# Substitutions in a nanobody directed at a DUF600 family protein

A phenylalanine on a helix near the amino terminus was the most distinctive residue of the site examined on this bacterial DUF600 family protein. Polar side chains lay along the same helix, and nearby strands contributed an isoleucine, an arginine and a leucine. All structures were modeled, and every effect on binding is a prediction drawn from them rather than a measurement.

Target sequence: MTSPKDEIVFQIGNLIGQAANASVEHWDYAGFMFDTASKGGSSYLYTDGIRGSLETGNIRRELRQSFLRLRDLTQIAGDDPWIRCLAMIRFEDRALRMLFEFDDKSRWEIGPTNARDAYRIIVGDAFPEDFQ

Starting nanobody sequence: QVQLVESGGGLVQAGGSLRLSCAASGSISSRFIMGWYRQAPGKQRELVAAITSLGFTLYADSVKGRFTLSRDNAKNTVYLQMNSLKPEDTAVYYCNVGWNKQYWGQGTQVTVSS

The two are predicted to dock like this:
């Protein structure tokens, strides 16, 4: 038997990786930030620290369903569930990392006031060792 | 149409090793998940291992630490290294492309004797 959580993590990695490979020939980081309030989120693709477009339109529904199921499977009875999840892949070693936020509804929110720091905020949280 | 060519099965003593391979020919999407399932007599087919095009792997609990799945995307080929084989691993092993759907191989017999 495979664990249901392991299967969902496997599928999330599969979906993000497919989208990254379909978007560009070479990439360093690819990921998705899922927000439970909107039941959607933001996609990220980086090559040499420069943000590209990660096309997720054709997988957006399946990605949403996978994150919602992950939330159900990671829920601990008596605790509040997470409200945001950042899933990031580093291409170099195929590392997939997932970070969960339980309280800060603005964590990993990128807009005009912090857009120039997005690489450090998103990739730096997921792979802090690459930022020394 | 996709053809799957499996090889590497056989008879081995318990504790031994085998390496299965499955080459996919024809038009397949590089996005397809590839893997191995197995079916022992009188039992349902079960997942053994699956791998994404990026190399993320998923293993059945019964084979974790003993089996290793790898993939060569250029050749559309997966390899299942099976170590520390047990009689309970005796089954027909089927290559699959498409995550338990799309395309299936003919199967290759693995028999592990005591």

Residues are numbered sequentially along each chain, not by an antibody scheme. Initially, the nanobody surrounded target Phe10 with Ile33 of CDR1, Ala50, Thr52, Phe56 and Leu58 of CDR2, and Trp99 of CDR3. Each mutant was built on and compared with the reference, the best design up to that point. All substitutions were in the nanobody.

## p.Arg31Asn + p.Leu58Phe + p.Tyr59Ile

The predicted effect of this combination was strongly unfavorable for binding. Arg31 had formed a backbone hydrogen bond with target Gln18, Leu58 had rested against target Thr2, Asp6, Glu7 and Phe10, and Tyr59 had grazed Thr2. The mutant could not be positioned reliably. A ring at 58 may have crowded the interface, but no substitution could be singled out.

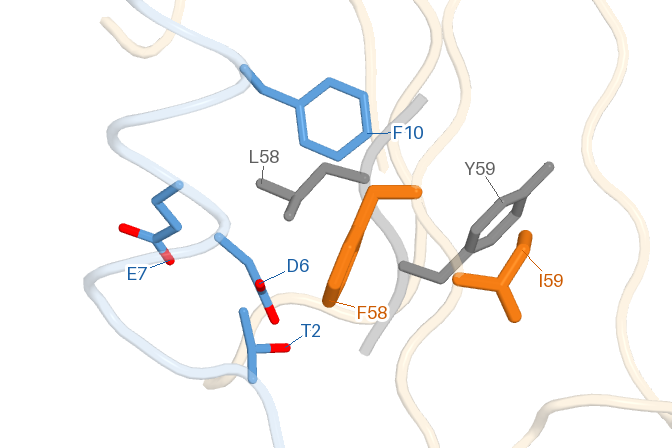
p.Leu58Phe + p.Tyr59Ile near target Thr2, Asp6, Glu7 and Phe10, with old side chains gray, new ones orange and target residues blue. Throughout, dashed lines are the polar contacts of just the one model drawn; some don't hold up in repeat predictions, and the text doesn't count them.

## p.Leu54Glu + p.Thr57Met + p.Leu58Arg

As a variant of the reference, this mutant was predicted to bind far more weakly, and its placement was uncertain. Leu54 had contacted target Trp27 and Ile89, whereas Thr57 was marginal to Phe10. Replacing two interface leucines with charged residues plausibly cost hydrophobic contact, since charges are difficult to shield from water.

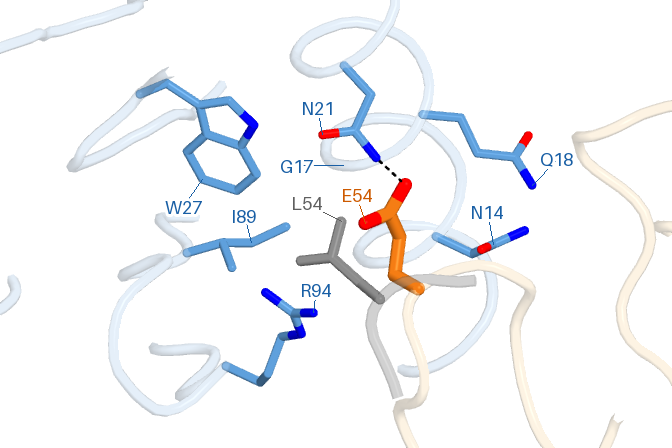
p.Leu54Glu near target Trp27, Ile89 and Arg94.

## p.Ile51Thr + p.Leu54Gly + p.Thr57Ala

Against the target, these substitutions made for a much worse predicted binder, with no dependable binding orientation. Ile51 and Thr57 had only brushed target Phe10, while glycine removed the side chain that had reached Trp27 and Ile89. Shortening three CDR2 residues may also have loosened the loop.

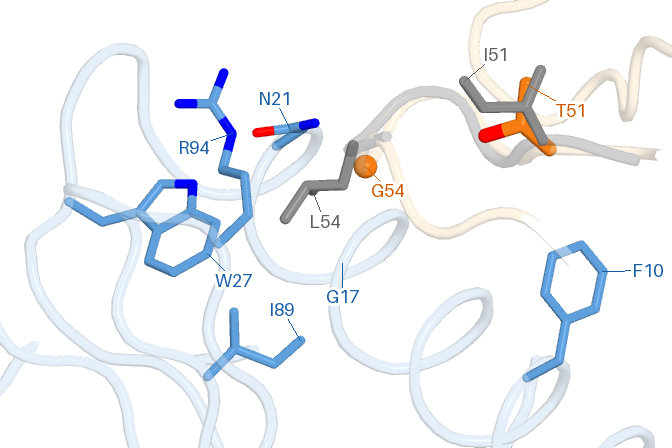
p.Ile51Thr + p.Leu54Gly, laid onto the reference pose, near target Phe10, Trp27 and Ile89.

## p.Ile33Thr + p.Ser53Asn + p.Tyr59Arg

The computed effect on binding was highly unfavorable, and no credible complex emerged. Of the replaced residues, only Ile33 had made substantial contact, with target Phe10 and Asn14. Threonine would bring a hydroxyl toward the aromatic ring, a possible penalty that could not be separated from the other changes.

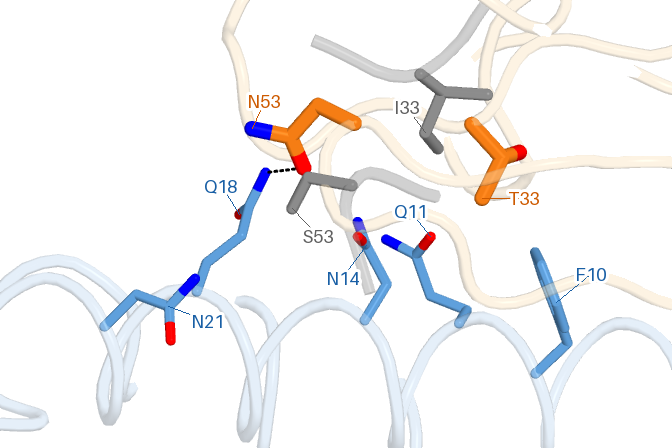
p.Ile33Thr + p.Ser53Asn near target Phe10, Asn14 and Gln18.

## p.Ile33Val + p.Phe56Leu

This mutant was predicted to be a stronger binder and became the reference. Val33 retained target Phe10 but lost Asn14. Leu56 kept Gly13 and Arg94 while relinquishing Phe10, Ile89 and Leu96, and the salt bridge from framework Lys64 to target Asp6 disappeared. These losses did not explain the gain. Smaller hydrophobic side chains may have seated more comfortably, although neither was tested alone.

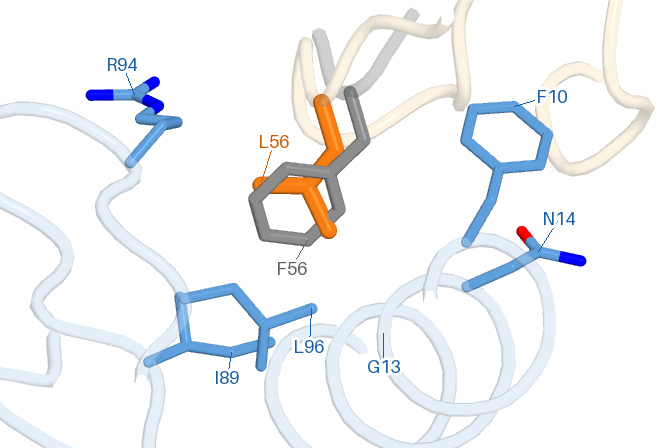
p.Phe56Leu near target Phe10, Gly13, Ile89, Arg94 and Leu96.

## p.Arg31Glu + p.Ala50Gly + p.Tyr59Glu

These changes made for a far worse binder in the model, which left the complex unresolved. Arg31 had lain against target Gln18, Ala50 against Phe10, and Tyr59 at the edge of Thr2. Losing the alanine methyl, or adding negative charge near target Asp6 and Glu7, could have contributed.

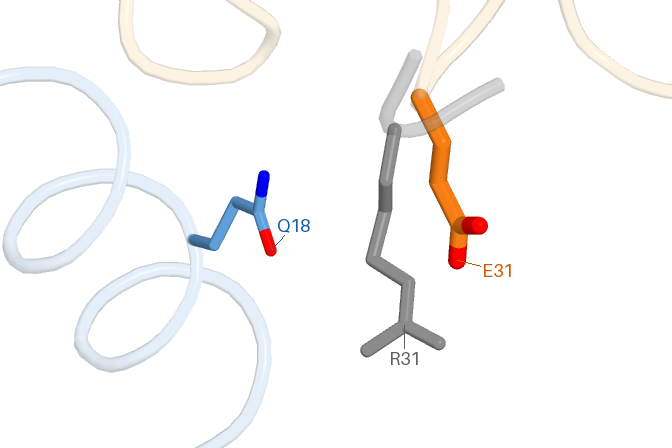
p.Arg31Glu, laid onto the reference pose, near target Gln18.

## p.Arg31Tyr + p.Leu56Phe

The expected effect was markedly unfavorable for binding, and the mutant's orientation was unreliable. Aromatic rings replaced the residues meeting target Gln18 (Arg31) and Gly13 and Arg94 (Leu56). Because the starting design had accommodated Phe56, the cause may have been Tyr31, or Phe56 in its new context with Val33.

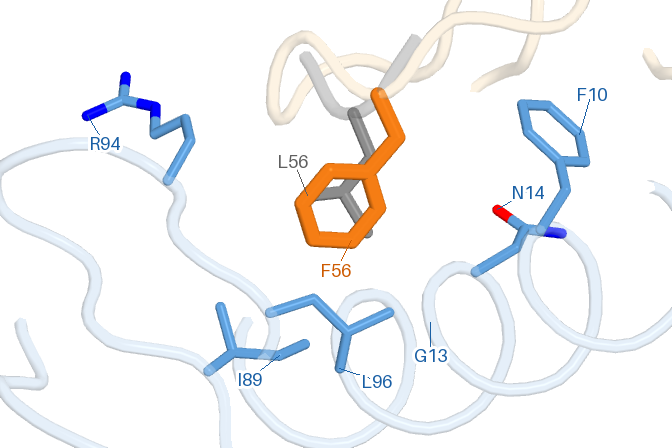
p.Leu56Phe near target Phe10, Gly13, Arg94 and Leu96.

## p.Arg31Asn

This mutant was predicted to bind about as well as the reference and was not retained. Asn31 preserved the contact with target Gln18 and formed a backbone hydrogen bond to it, while framework Leu47 lost target Thr2. Arginine's length and charge thus seemed dispensable, shifting suspicion for the first mutant's decline toward positions 58 and 59.

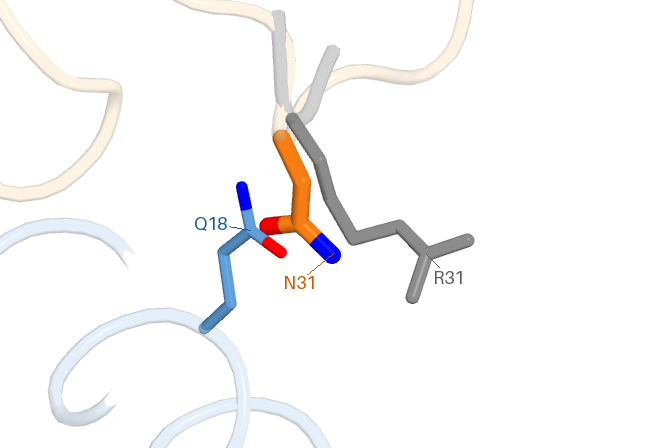
p.Arg31Asn beside target Gln18.

## p.Gly55Trp + p.Trp99Asp

Together, these substitutions made for a much poorer predicted binder that could not be placed with confidence. Trp99 had covered target Glu7, Phe10 and Gln11, and Gly55 had skirted Arg94. Aspartate would exchange a broad ring for a negative charge near Glu7, while tryptophan at 55 might have strained CDR2.

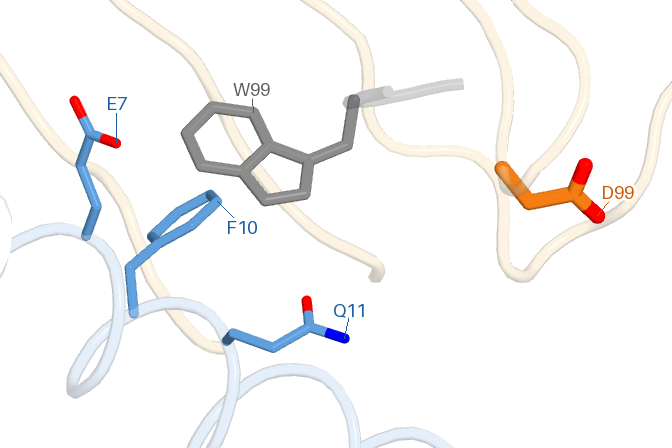
p.Trp99Asp, laid onto the reference pose, near target Glu7, Phe10 and Gln11.

## p.Leu54Phe

The predicted effect was strongly favorable for binding, and this mutant became the reference. Leu54 had contacted target Trp27, Ile89, Phe91 and Arg94. Phe54 kept Trp27, Ile89 and a backbone hydrogen bond to Arg94, but traded its other contacts for Asn14 and Gly17. Nearby, Leu56 gained target Phe10 and Leu96 and lost Arg94. Glycine leaves a helix surface open, so the flat ring probably filled space over Gly17 that leucine had not.

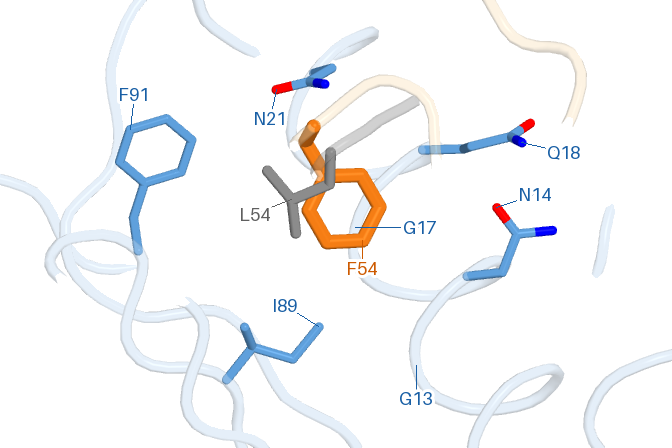
p.Leu54Phe near target Asn14, Gly17, Ile89 and Phe91.

## p.Trp99Phe

As a variant of the reference, this mutant was an about equally effective predicted binder and was not adopted. Phe99 contacted target Glu7 and Phe10 just as tryptophan had, and Ser53 gained a hydrogen bond to target Gln18. A smaller aromatic ring apparently sufficed.

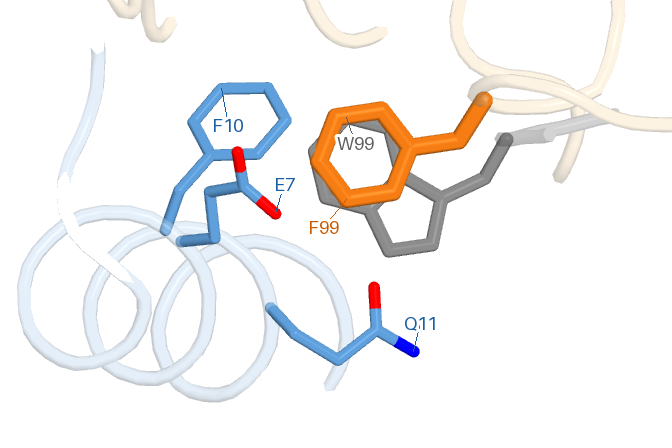
p.Trp99Phe near target Glu7, Phe10 and Gln11.

## p.Val33Met

Methionine made for a far worse binder by prediction. Val33 had sat against target Phe10, but the longer Met33 scarcely reached it, and the backbone hydrogen bond between framework Asp61 and target Met1 was lost. A compact, branched side chain seemed to fit this position better than a flexible one.

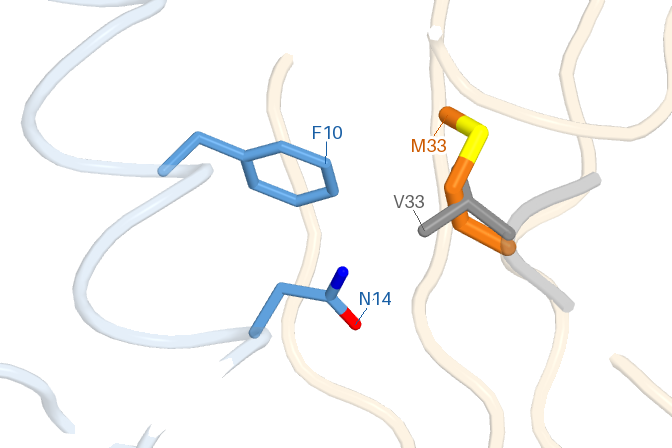
p.Val33Met near target Phe10 and Asn14.

## p.Arg31Asn + p.Lys101Ala + p.Gln102Gly

The modeled effect was roughly neutral for binding, so the reference stood. Asn31 reproduced arginine's interactions with target Gln18, and CDR3 positions 101 and 102 made no persistent contact before or after. The Asp61 bond to target Met1 and the Trp99 contact with target Glu7 were lost, suggesting that neither was essential.

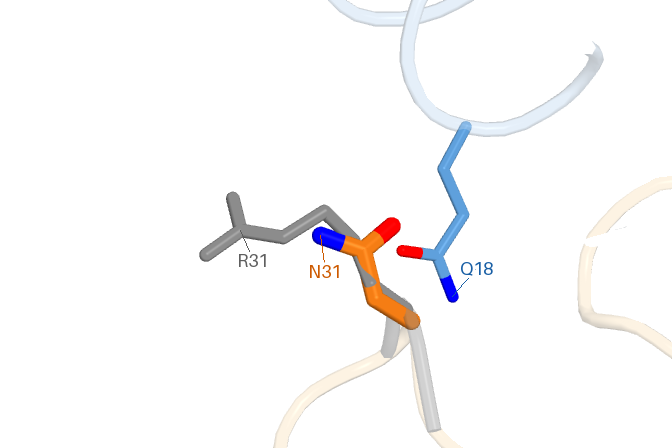
p.Arg31Asn next to target Gln18.

## p.Arg31Ser + p.Thr52Leu

This mutant was expected to bind far more weakly than the reference and yielded no trustworthy complex. Arg31 had engaged target Gln18, and Thr52 had nestled against Phe10 and Asn14. Leucine may have been too bulky or too nonpolar there, although a contribution from Ser31 could not be excluded.

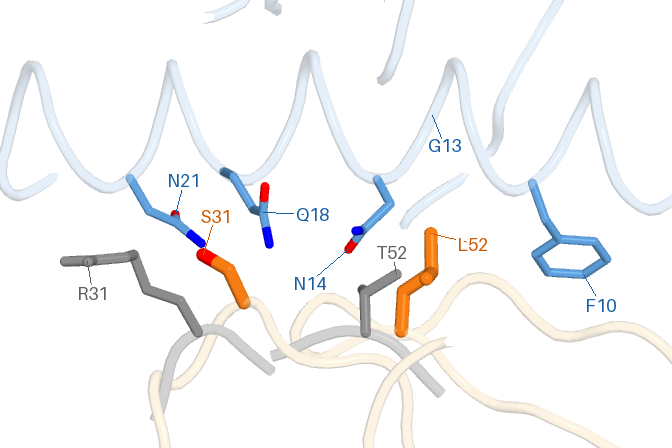
p.Arg31Ser + p.Thr52Leu near target Phe10, Asn14 and Gln18.

## p.Thr52Val

Against the target, valine made for a much worse predicted binder. It kept threonine's contacts with target Phe10 and Asn14, and only the Asp61 bond to target Met1 was lost, so the contacts did not account for the decline. As the two side chains are similar in shape, the hydroxyl probably mattered, perhaps by supporting CDR2 or suiting the polar Asn14.

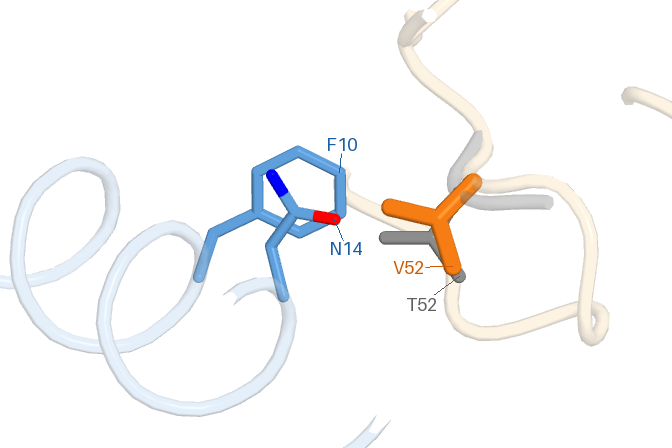
p.Thr52Val near target Phe10 and Asn14.

## p.Ile51Trp + p.Thr57Ile

The computed effect was severely unfavorable for binding. Both positions remained marginal to target Phe10, yet Phe54 lost target Trp27 and Trp99 lost target Glu7. Added bulk may have distorted CDR2 and acted on the interface indirectly.

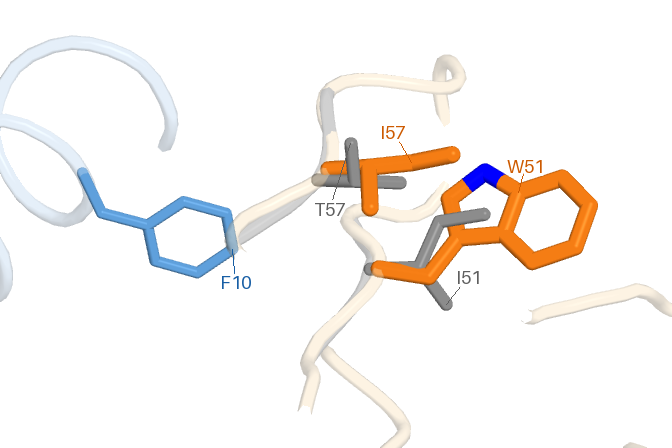
p.Ile51Trp + p.Thr57Ile near target Phe10.

## p.Phe54Ile + p.Leu56Ser

Relative to the reference, this mutant was a far weaker predicted binder, of uncertain placement. Phe54 had spanned target Asn14, Gly17, Trp27 and Ile89, and Leu56 had covered Phe10, Gly13 and Leu96. Removing the ring while making position 56 small and polar probably stripped away much of the hydrophobic contact.

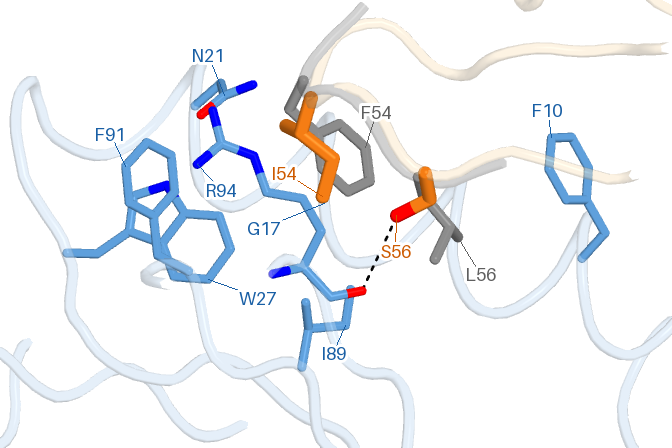
p.Phe54Ile + p.Leu56Ser near target Phe10, Gly17, Trp27 and Ile89.

## p.Arg31Asn + p.Gly55Asp + p.Asn100Lys

These substitutions made for a better predicted binder and were carried forward. Asn31 stayed against target Gln18, but its backbone hydrogen bond moved to Asn14. Ser30 and Ser53 gained hydrogen bonds to Gln18, which Phe54 now also contacted while losing Trp27 and Ile89; Trp99 lost target Glu7. Asp55 only grazed target Arg94, as glycine had, and Lys100 newly brushed target Glu62. Complementary charges may have helped, since Asn31 alone had been neutral in an earlier reference, but neither formed a salt bridge and no substitution could be credited individually.

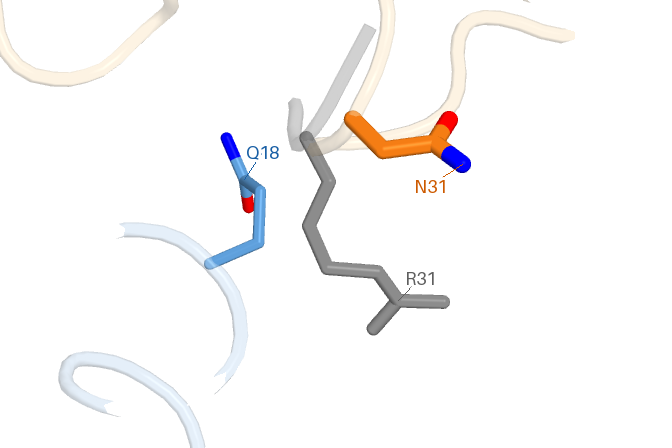
p.Arg31Asn alongside target Gln18.

## The resulting design and the preferences of the target

The best design overall carried p.Arg31Asn + p.Ile33Val + p.Leu54Phe + p.Gly55Asp + p.Phe56Leu + p.Asn100Lys. It was predicted to bind far better than the starting nanobody, with a confidently modeled interface.

Final nanobody sequence: QVQLVESGGGLVQAGGSLRLSCAASGSISSNFVMGWYRQAPGKQRELVAAITSFDLTLYADSVKGRFTLSRDNAKNTVYLQMNSLKPEDTAVYYCNVGWKKQYWGQGTQVTVSS

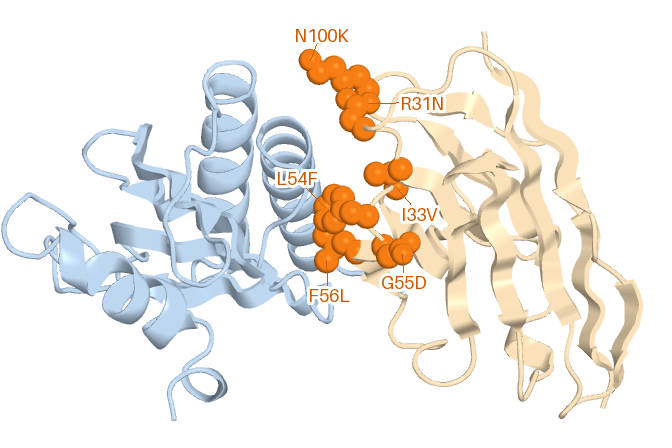
The final complex, with the target pale blue, the nanobody pale orange and side chains differing from the start as orange spheres.

The predictions favored enclosing target Phe10 with compact nanobody side chains: Val33, Ala50, Thr52, Leu56 and Leu58. The clearest single gain came from phenylalanine at 54, over target Asn14 and Gly17. Position 52 preferred threonine to valine, and position 99 accepted either aromatic tested; in the final model, Trp99 contacted target Gln11, Asn14 and Leu15 and hydrogen-bonded to Glu62. Nanobody Ser30, Asn31 and Ser53 supplied hydrogen bonds to target Asn14 and Gln18, while charges opposite to target Arg94 and Glu62 were at least tolerated at 55 and 100.

The predictions most clearly disfavored methionine at 33 and valine at 52. Less certainly, because these changes came in combinations, they argued against charged residues at 54, 58 or 99, small or polar replacements at 54 and 56, and added bulk at 51, 52 and 57.